The target is a DUF493 domain-containing protein from Phycisphaerae, and the sequence shown may be a single domain of it. The site spans several strands, a loop and parts of nearby helices.

Target sequence: MNNEMSSARPNFEYPCAWGYSLIAGQESHIHLAIRQTFGQHPVQIGELRKSSGGRWCAVNVDTTVTDESQRKSFLETLRKCVGIRYVL

The binder is a nanobody, numbered sequentially along its chain rather than by an antibody scheme.

Starting sequence: QVQLVESGGGLVQAGGSLRLSCAASGIISSIPLMGWYRQAPGKERELVAGIFFEDDDTYYADSVKGRFTISRDNAKNTVYLQMNSLKPEDTAVYYCAALSNGYDYAAYWGQGTQVTVSS

Predicted starting complex, target first:
Amino acid sequence: MNNEMSSARPNFEYPCAWGYSLIAGQESHIHLAIRQTFGQHPVQIGELRKSSGGRWCAVNVDTTVTDESQRKSFLETLRKCVGIRYVL
Amino acid sequence: QVQLVESGGGLVQAGGSLRLSCAASGIISSIPLMGWYRQAPGKERELVAGIFFEDDDTYYADSVKGRFTISRDNAKNTVYLQMNSLKPEDTAVYYCAALSNGYDYAAYWGQGTQVTVSS
């Protein structure tokens, strides 16, 4: 869910839209990770999805990133947040 | 580097079935999560289904629950999407995605396969 895959030739785009899928065992950890990572940076938070067995929650977070450094910094910070199992 | 190869797309009449396959190959350490997304013309990419390799738990978009089933081959990094009771609104390019948390902890995407459901 990082940059949308395309068969078209890639170009640098900045600022550009970017999305993260956060996967955790508890919804509260997802909300905490969003606050810790983005702060006042604008985000659109999608609907919670739960796995069929109920072990996992997933939320998509869409935002705008100003450059590659910010995009990677958001990703790295999300991955270190308590309770976040995967960031896609 | 992980490479994803999708297959199984095509043209089918409404009410019909298709089975998509996605095989992950290349330098593989582990793939804990694979799934399917779709994108119809003029619409945003939508998550369709996913499967966690750790426990085989799955999740589905509400629009496909009861009609689509994601599964995997126990032996390999391959997932399938069985699509039954297809509707014209299922028409889209379907993309396989995989998360690697081995070497580079990166998401990988396939080239996409077209599914067209005629009424």
């Amino acid at each position: 869910m990082n940059n949308e895959m395309s068969s078209a030739r890639p170009n640098f785009e900045y600022p550009c839209a970017w999305g993260y899928s956060l996967i955790a065992g508890q919804e509260s950890h997802i909300h905490l990770a969003i606050r810790q990572t983005f702060g006042q940076h604008p985000v659109q938070i999608g609907e919670l999805r739960k796995s069929s067995g109920g072990r996992w929650c997933a939320v998509n977070v869409d935002t705008t990133v100003t450059d590659e450094s910010q995009r990677k910094s958001f990703l790295e910070t999300l991955r270190k947040c308590v309770g976040i199992r995967y960031v896609l | 580097q992980v490479q994803l190869v999708e297959s199984g797309g095509g043209l089918v009449q409404a009410g019909g079935s298709l089975r998509l396959s996605c095989a992950a190959s290349g330098i593989i350490s582990s793939i804990p999560l694979m799934g399917w997304y779709r994108q119809a013309p003029g619409k945003e990419r939508e998550l369709v289904a996913g499967i966690f390799f750790e426990d085989d738990d799955t999740y589905y978009a509400d629009s496909v629950k009861g009609r689509f089933t994601i599964s995997r081959d126990n032996a390999k990094n391959t997932v399938y999407l069985q699509m039954n009771s297809l509707k014209p609104e299922d028409t889209a390019v379907y993309y396989c995605a995989a998360l690697s948390n081995g070497y580079d902890y990166a998401a990988y995407w396939g080239q996409g396969t077209q599914v067209t459901v005629s009424s």

All structures and binding outcomes here are computed, not measured. Each candidate is made from and compared with the baseline, the best design so far. At first this is the starting nanobody, which has no reliably predicted position on the target.

## Candidate 1

Would you expect F52R and T58F in CDR2, with N101F in CDR3, to help the binder engage the target?

Result: No, they are predicted to hinder engagement. Two aromatic rings arrive and another gives way to a positive charge, but neither design docks convincingly, so contacts cannot explain the decline.

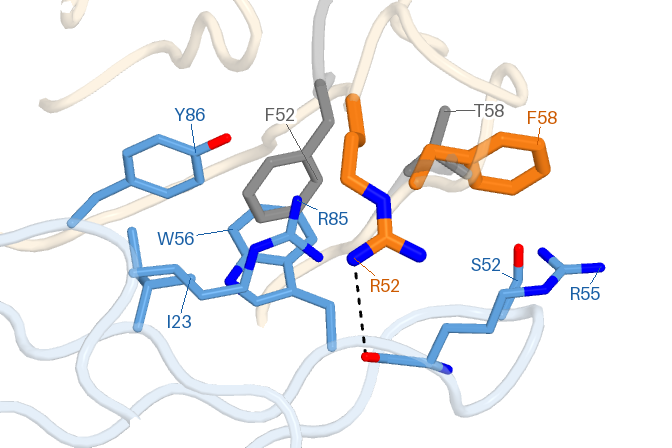
F52R and T58F near target Ile23, Ser52, Arg55, Trp56 and Tyr86, with old side chains gray, new ones orange and target residues blue. Throughout, dashed lines are the polar contacts of just the one model drawn; some don't hold up in repeat predictions, and the text doesn't count them.

## Candidate 2

Is F52R alone favourable or unfavourable for binding?

Result: Unfavourable, in the prediction. The placement stays uncertain, but trading this CDR2 ring for a long, charged arginine is enough to set the design back.

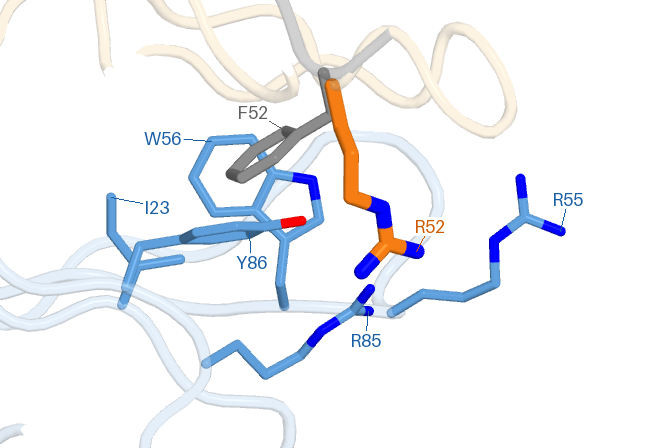
F52R with target Ile23, Arg55, Trp56, Arg85 and Tyr86.

## Candidate 3

What impact do P32T in CDR1, Y59F in CDR2 and Y105W in CDR3 have on binding strength?

Result: Predicted binding strength decreases. The replacements remove a rigid proline, delete a hydroxyl and enlarge a ring. With no dependable binding geometry, none can be singled out.

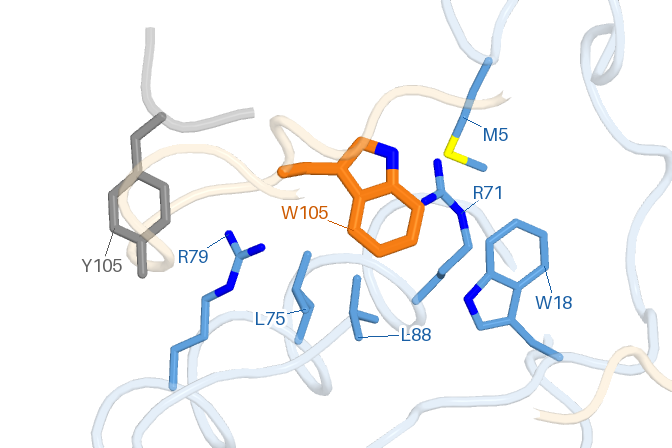
Y105W near target Trp18, Leu75, Arg79 and Leu88, with the old binder overlaid on the new pose.

## Candidate 4

Is the variant with L33M in CDR1 and D57W and T58R in CDR2 better, worse or the same as the baseline?

Result: Worse, as modelled. CDR2 becomes bulkier and less negative, while position 33 stays hydrophobic. The binder still finds no clear position, leaving the cause open.

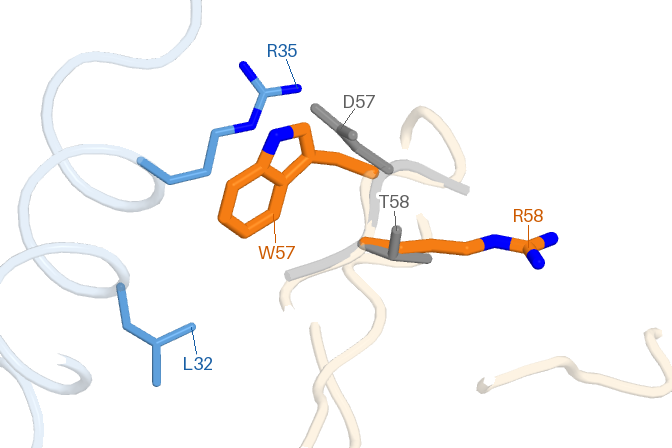
D57W and T58R near target Leu32 and Arg35, with the old binder overlaid on the new pose.

## Candidate 5

Would you expect E54L and D57L in CDR2, with Y105V in CDR3, to help engagement?

Result: No, they are expected to hinder it. Two acids and a tyrosine become aliphatic, but the greasier loops yield no trustworthy interface to interpret.

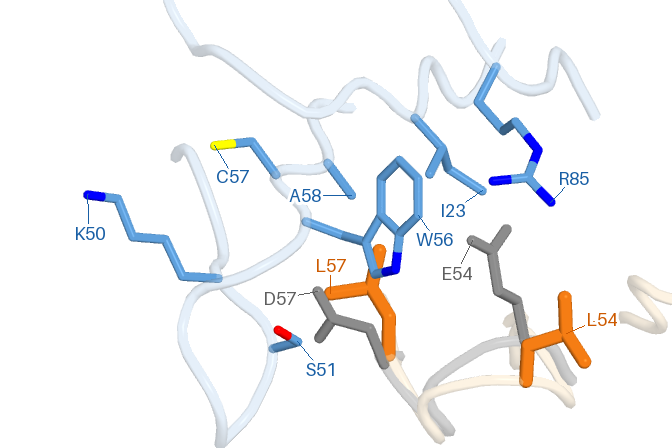
D57L and E54L near target Ile23, Ser51, Trp56 and Arg85, with the old binder overlaid on the new pose.

## Candidate 6

Is L33W, in CDR1, favourable or unfavourable?

Result: It is computed to be unfavourable. Tryptophan needs much more room than leucine, although the docking is too uncertain to establish a clash.

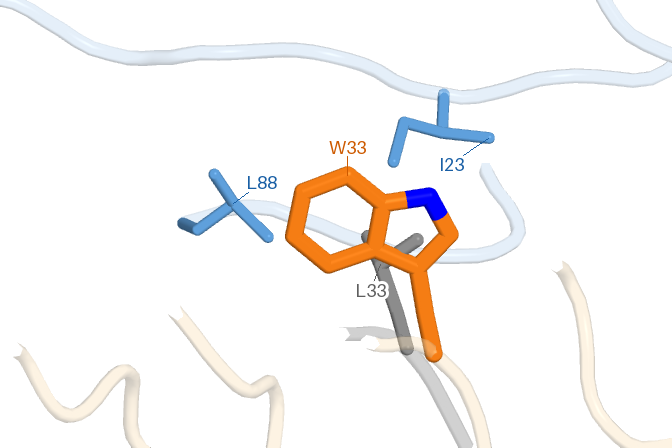
L33W with target Ile23 and Leu88.

## Candidate 7

How does T58L, in CDR2, affect binding strength?

Result: Modelled binding strength decreases. Leucine gives up threonine's hydroxyl and its preference for an extended backbone. Without reliable contacts, it is unclear whether either matters.

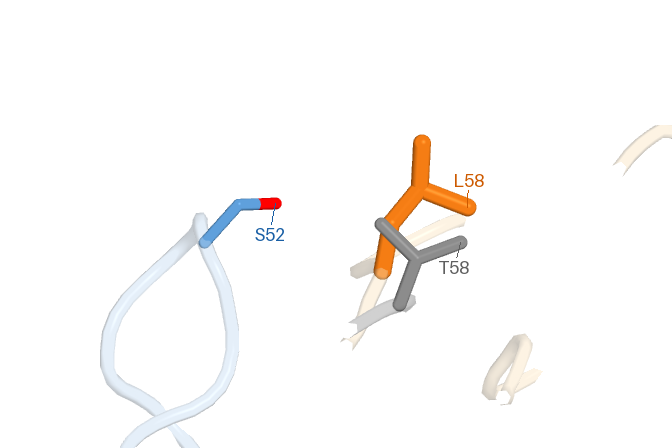
T58L beside target Ser52.

## Candidate 8

Is the variant with P32Q and L33K in CDR1 and Y105H in CDR3 better, worse or the same?

Result: Worse, by prediction. CDR1 exchanges two nonpolar side chains for a polar and a charged one, and CDR3 gets a smaller ring. The complex remains too poorly defined to say why the design suffers.

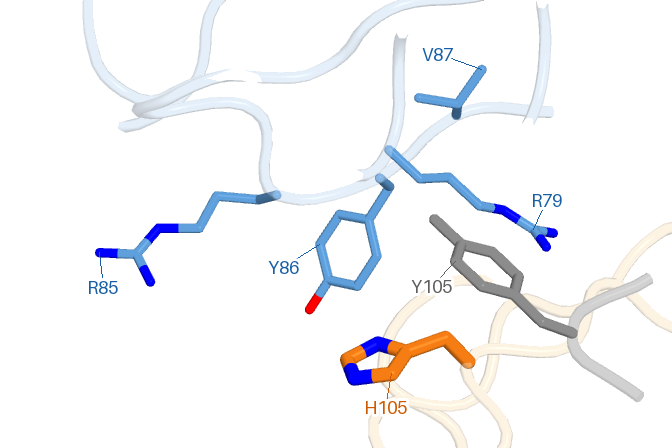
Y105H with target Arg79, Arg85, Tyr86 and Val87.

## Candidate 9

Would you expect E54Y in CDR2, with Y105V and A106K in CDR3, to help engagement?

Result: No, the prediction is that they hinder it. Losing an acid and adding a lysine makes the binder more positive, but again no credible interface is available to explain the outcome.

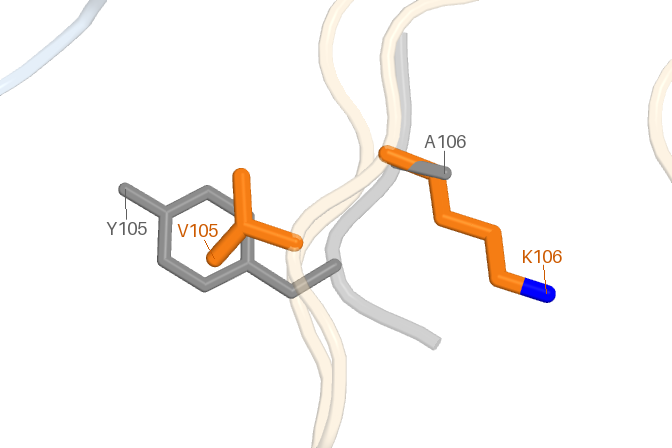
Y105V and A106K, with the old binder overlaid on the new pose and no target residue close enough to draw.

## Candidate 10

Are L33V in CDR1, D57E in CDR2 and N101E in CDR3 together favourable or unfavourable?

Result: Favourable, as predicted, and the binder now takes up a well-defined position. Its Glu57 lies along target Ser51, Gly53 and Trp56, hydrogen bonding to Ser51 and to the backbone of Gly53 and Arg55. Glutamate is one carbon longer than aspartate, which may help it reach this loop.

Binder Glu101 forms a salt bridge with target Arg85, a pairing that neutral asparagine cannot make, and rests against Tyr86. Binder Val33 only grazes target Leu88. No replacement can take the credit alone, and all three enter the baseline.

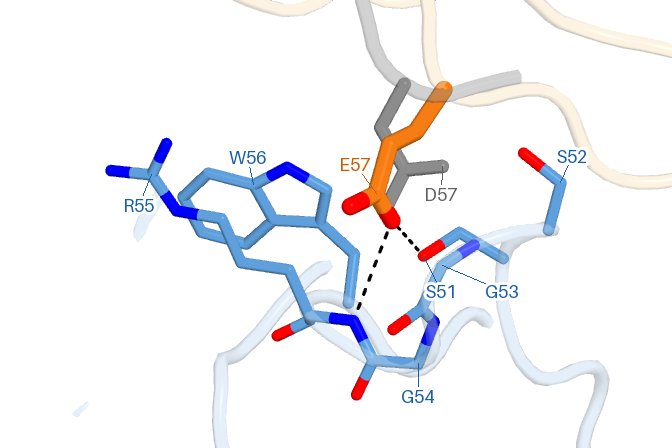
D57E with the target loop from Ser51 to Trp56.

## Candidate 11

What impact does A107V, in CDR3, have on binding strength?

Result: Predicted binding strength increases. Both alanine and valine lie against target Leu88, and valine's two extra carbons probably cover that hydrophobic side chain more fully. Elsewhere, binder Asp62 loses contact with target Arg49. A107V is carried forward.

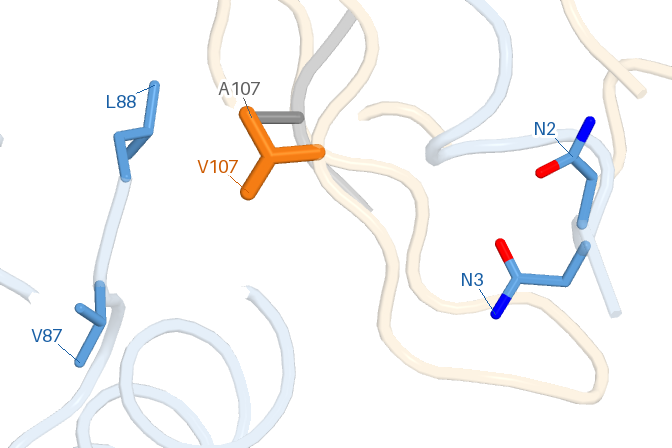
A107V with target Asn2, Asn3, Val87 and Leu88.

## Candidate 12

Is the F52I variant, changed in CDR2, better, worse or the same as the baseline?

Result: Far better, as computed. Binder Phe52 touches target Ile23, Trp56 and Tyr86. Isoleucine keeps the first two and gives up Tyr86, while binder Val33 gains contact with Ile23. The smaller, branched side chain may let the two binder residues settle together on this hydrophobic patch. F52I joins the baseline.

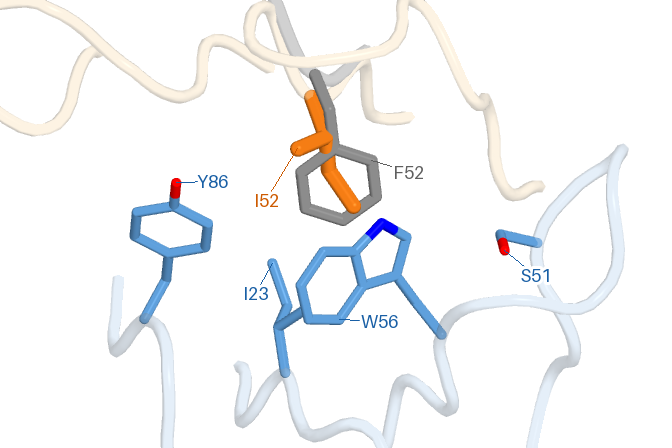
F52I with target Ile23, Ser51, Trp56 and Tyr86.

## Candidate 13

Would you expect E54L, in CDR2, to help engagement?

Result: No, predicted engagement seems about the same. Binder Glu54 makes salt bridges with target Arg55 and Arg85 and a hydrogen bond to Tyr86. Leucine merely brushes Arg55, Trp56 and Tyr86, and binder Ile52 loses touch with target Ile23.

The contacts do not explain why these losses cost so little. Perhaps the salt bridges barely repay the cost of stripping water from the charges. The baseline keeps Glu54.

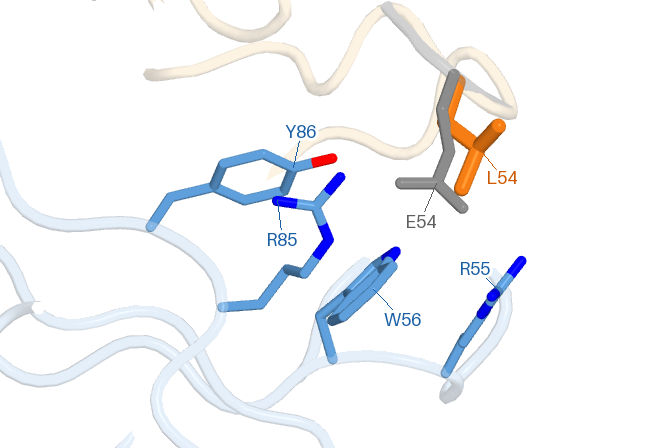
E54L with target Arg55, Trp56, Arg85 and Tyr86.

## Candidate 14

Is D56N, in CDR2, favourable or unfavourable?

Result: Neither; it looks neutral in the prediction. Aspartate and asparagine both make only glancing contact with target Ser52, so the charge here probably does little for the interface. Asp56 stays in the binder.

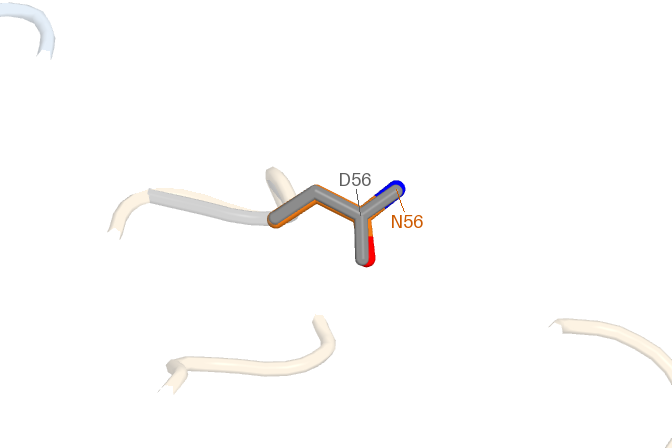
D56N, with no target residue close enough to draw.

## Candidate 15

How does Y59Q, in CDR2, affect binding strength?

Result: Modelled binding strength decreases sharply. Binder Tyr59 sits against target Ile23 and Ala58. Glutamine abandons both and hydrogen bonds to Arg49, while binder Val33 also loses Ile23. One polar contact seems a poor exchange for a ring covering nonpolar surface, and Tyr59 is retained.

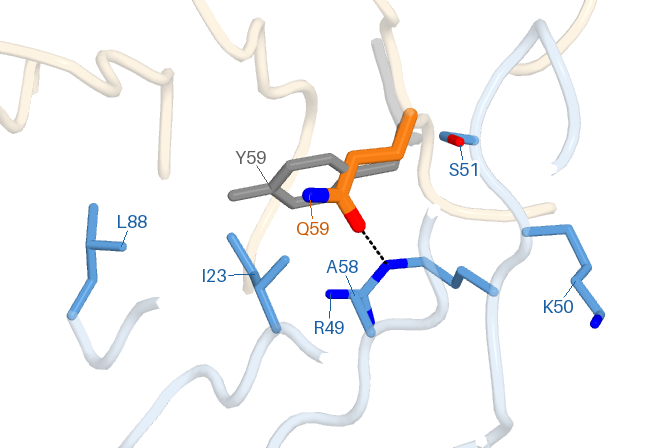
Y59Q with target Ile23, Arg49, Ala58 and Leu88.

## Candidate 16

Is the Y59E variant better, worse or the same as the baseline?

Result: Far worse, by prediction. Glutamate forms a salt bridge with target Arg49, which binder Leu47 now also touches. However, the ring's contacts with target Ile23 and Ala58 disappear, along with binder Val33's contact with Ile23 and binder Tyr60's backbone hydrogen bond to Arg49. As with glutamine, the lost hydrophobic cover is the likely cause. Tyr59 stays.

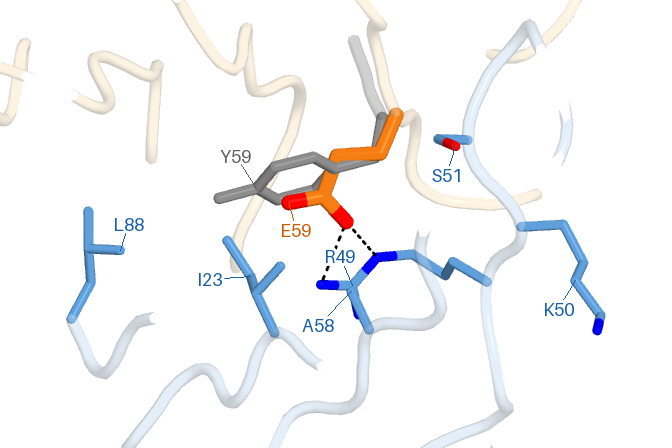
Y59E with target Ile23, Arg49, Ala58 and Leu88.

## The design and its interface

The best design is candidate 12, carrying L33V, F52I, D57E, N101E and A107V. It is predicted to bind far better than the start, with a confidently modelled interface.

Final sequence: QVQLVESGGGLVQAGGSLRLSCAASGIISSIPVMGWYRQAPGKERELVAGIIFEDDETYYADSVKGRFTISRDNAKNTVYLQMNSLKPEDTAVYYCAALSEGYDYAVYWGQGTQVTVSS

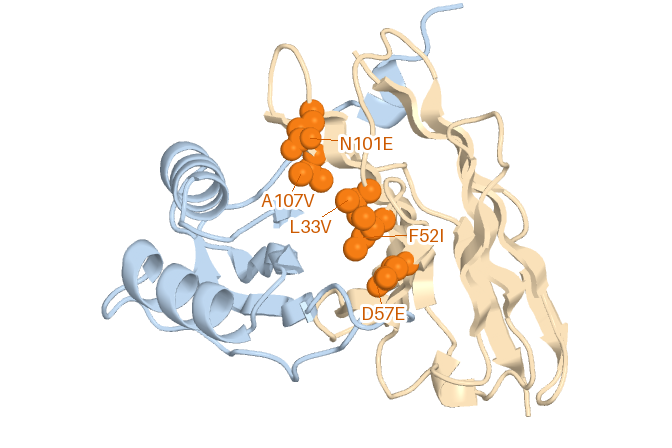
The final complex, with the target pale blue, the binder pale orange and side chains that differ from the start as orange spheres.

The predictions favour close hydrophobic cover of target Ile23, Trp56, Ala58 and Leu88. In the binder, that means isoleucine rather than phenylalanine at 52, tyrosine at 59 and valine rather than alanine at 107. Binder Val33 and Leu99 extend the cover over target Tyr86 and Leu88, while framework Tyr37 hydrogen bonds to target Ser21.

Around this core, the favoured design uses Glu57 to hydrogen bond with the target's loop and Glu101 to pair with target Arg85, although their benefit is seen only together and with Val33. The binder's charges at 54 and 56 each appear dispensable.

Above all, the predictions argue against trading binder Tyr59 for glutamine or glutamate, even to gain a bond with target Arg49. With less certainty, since those complexes are poorly defined, they also disfavour arginine at binder position 52, tryptophan at 33 and leucine at 58.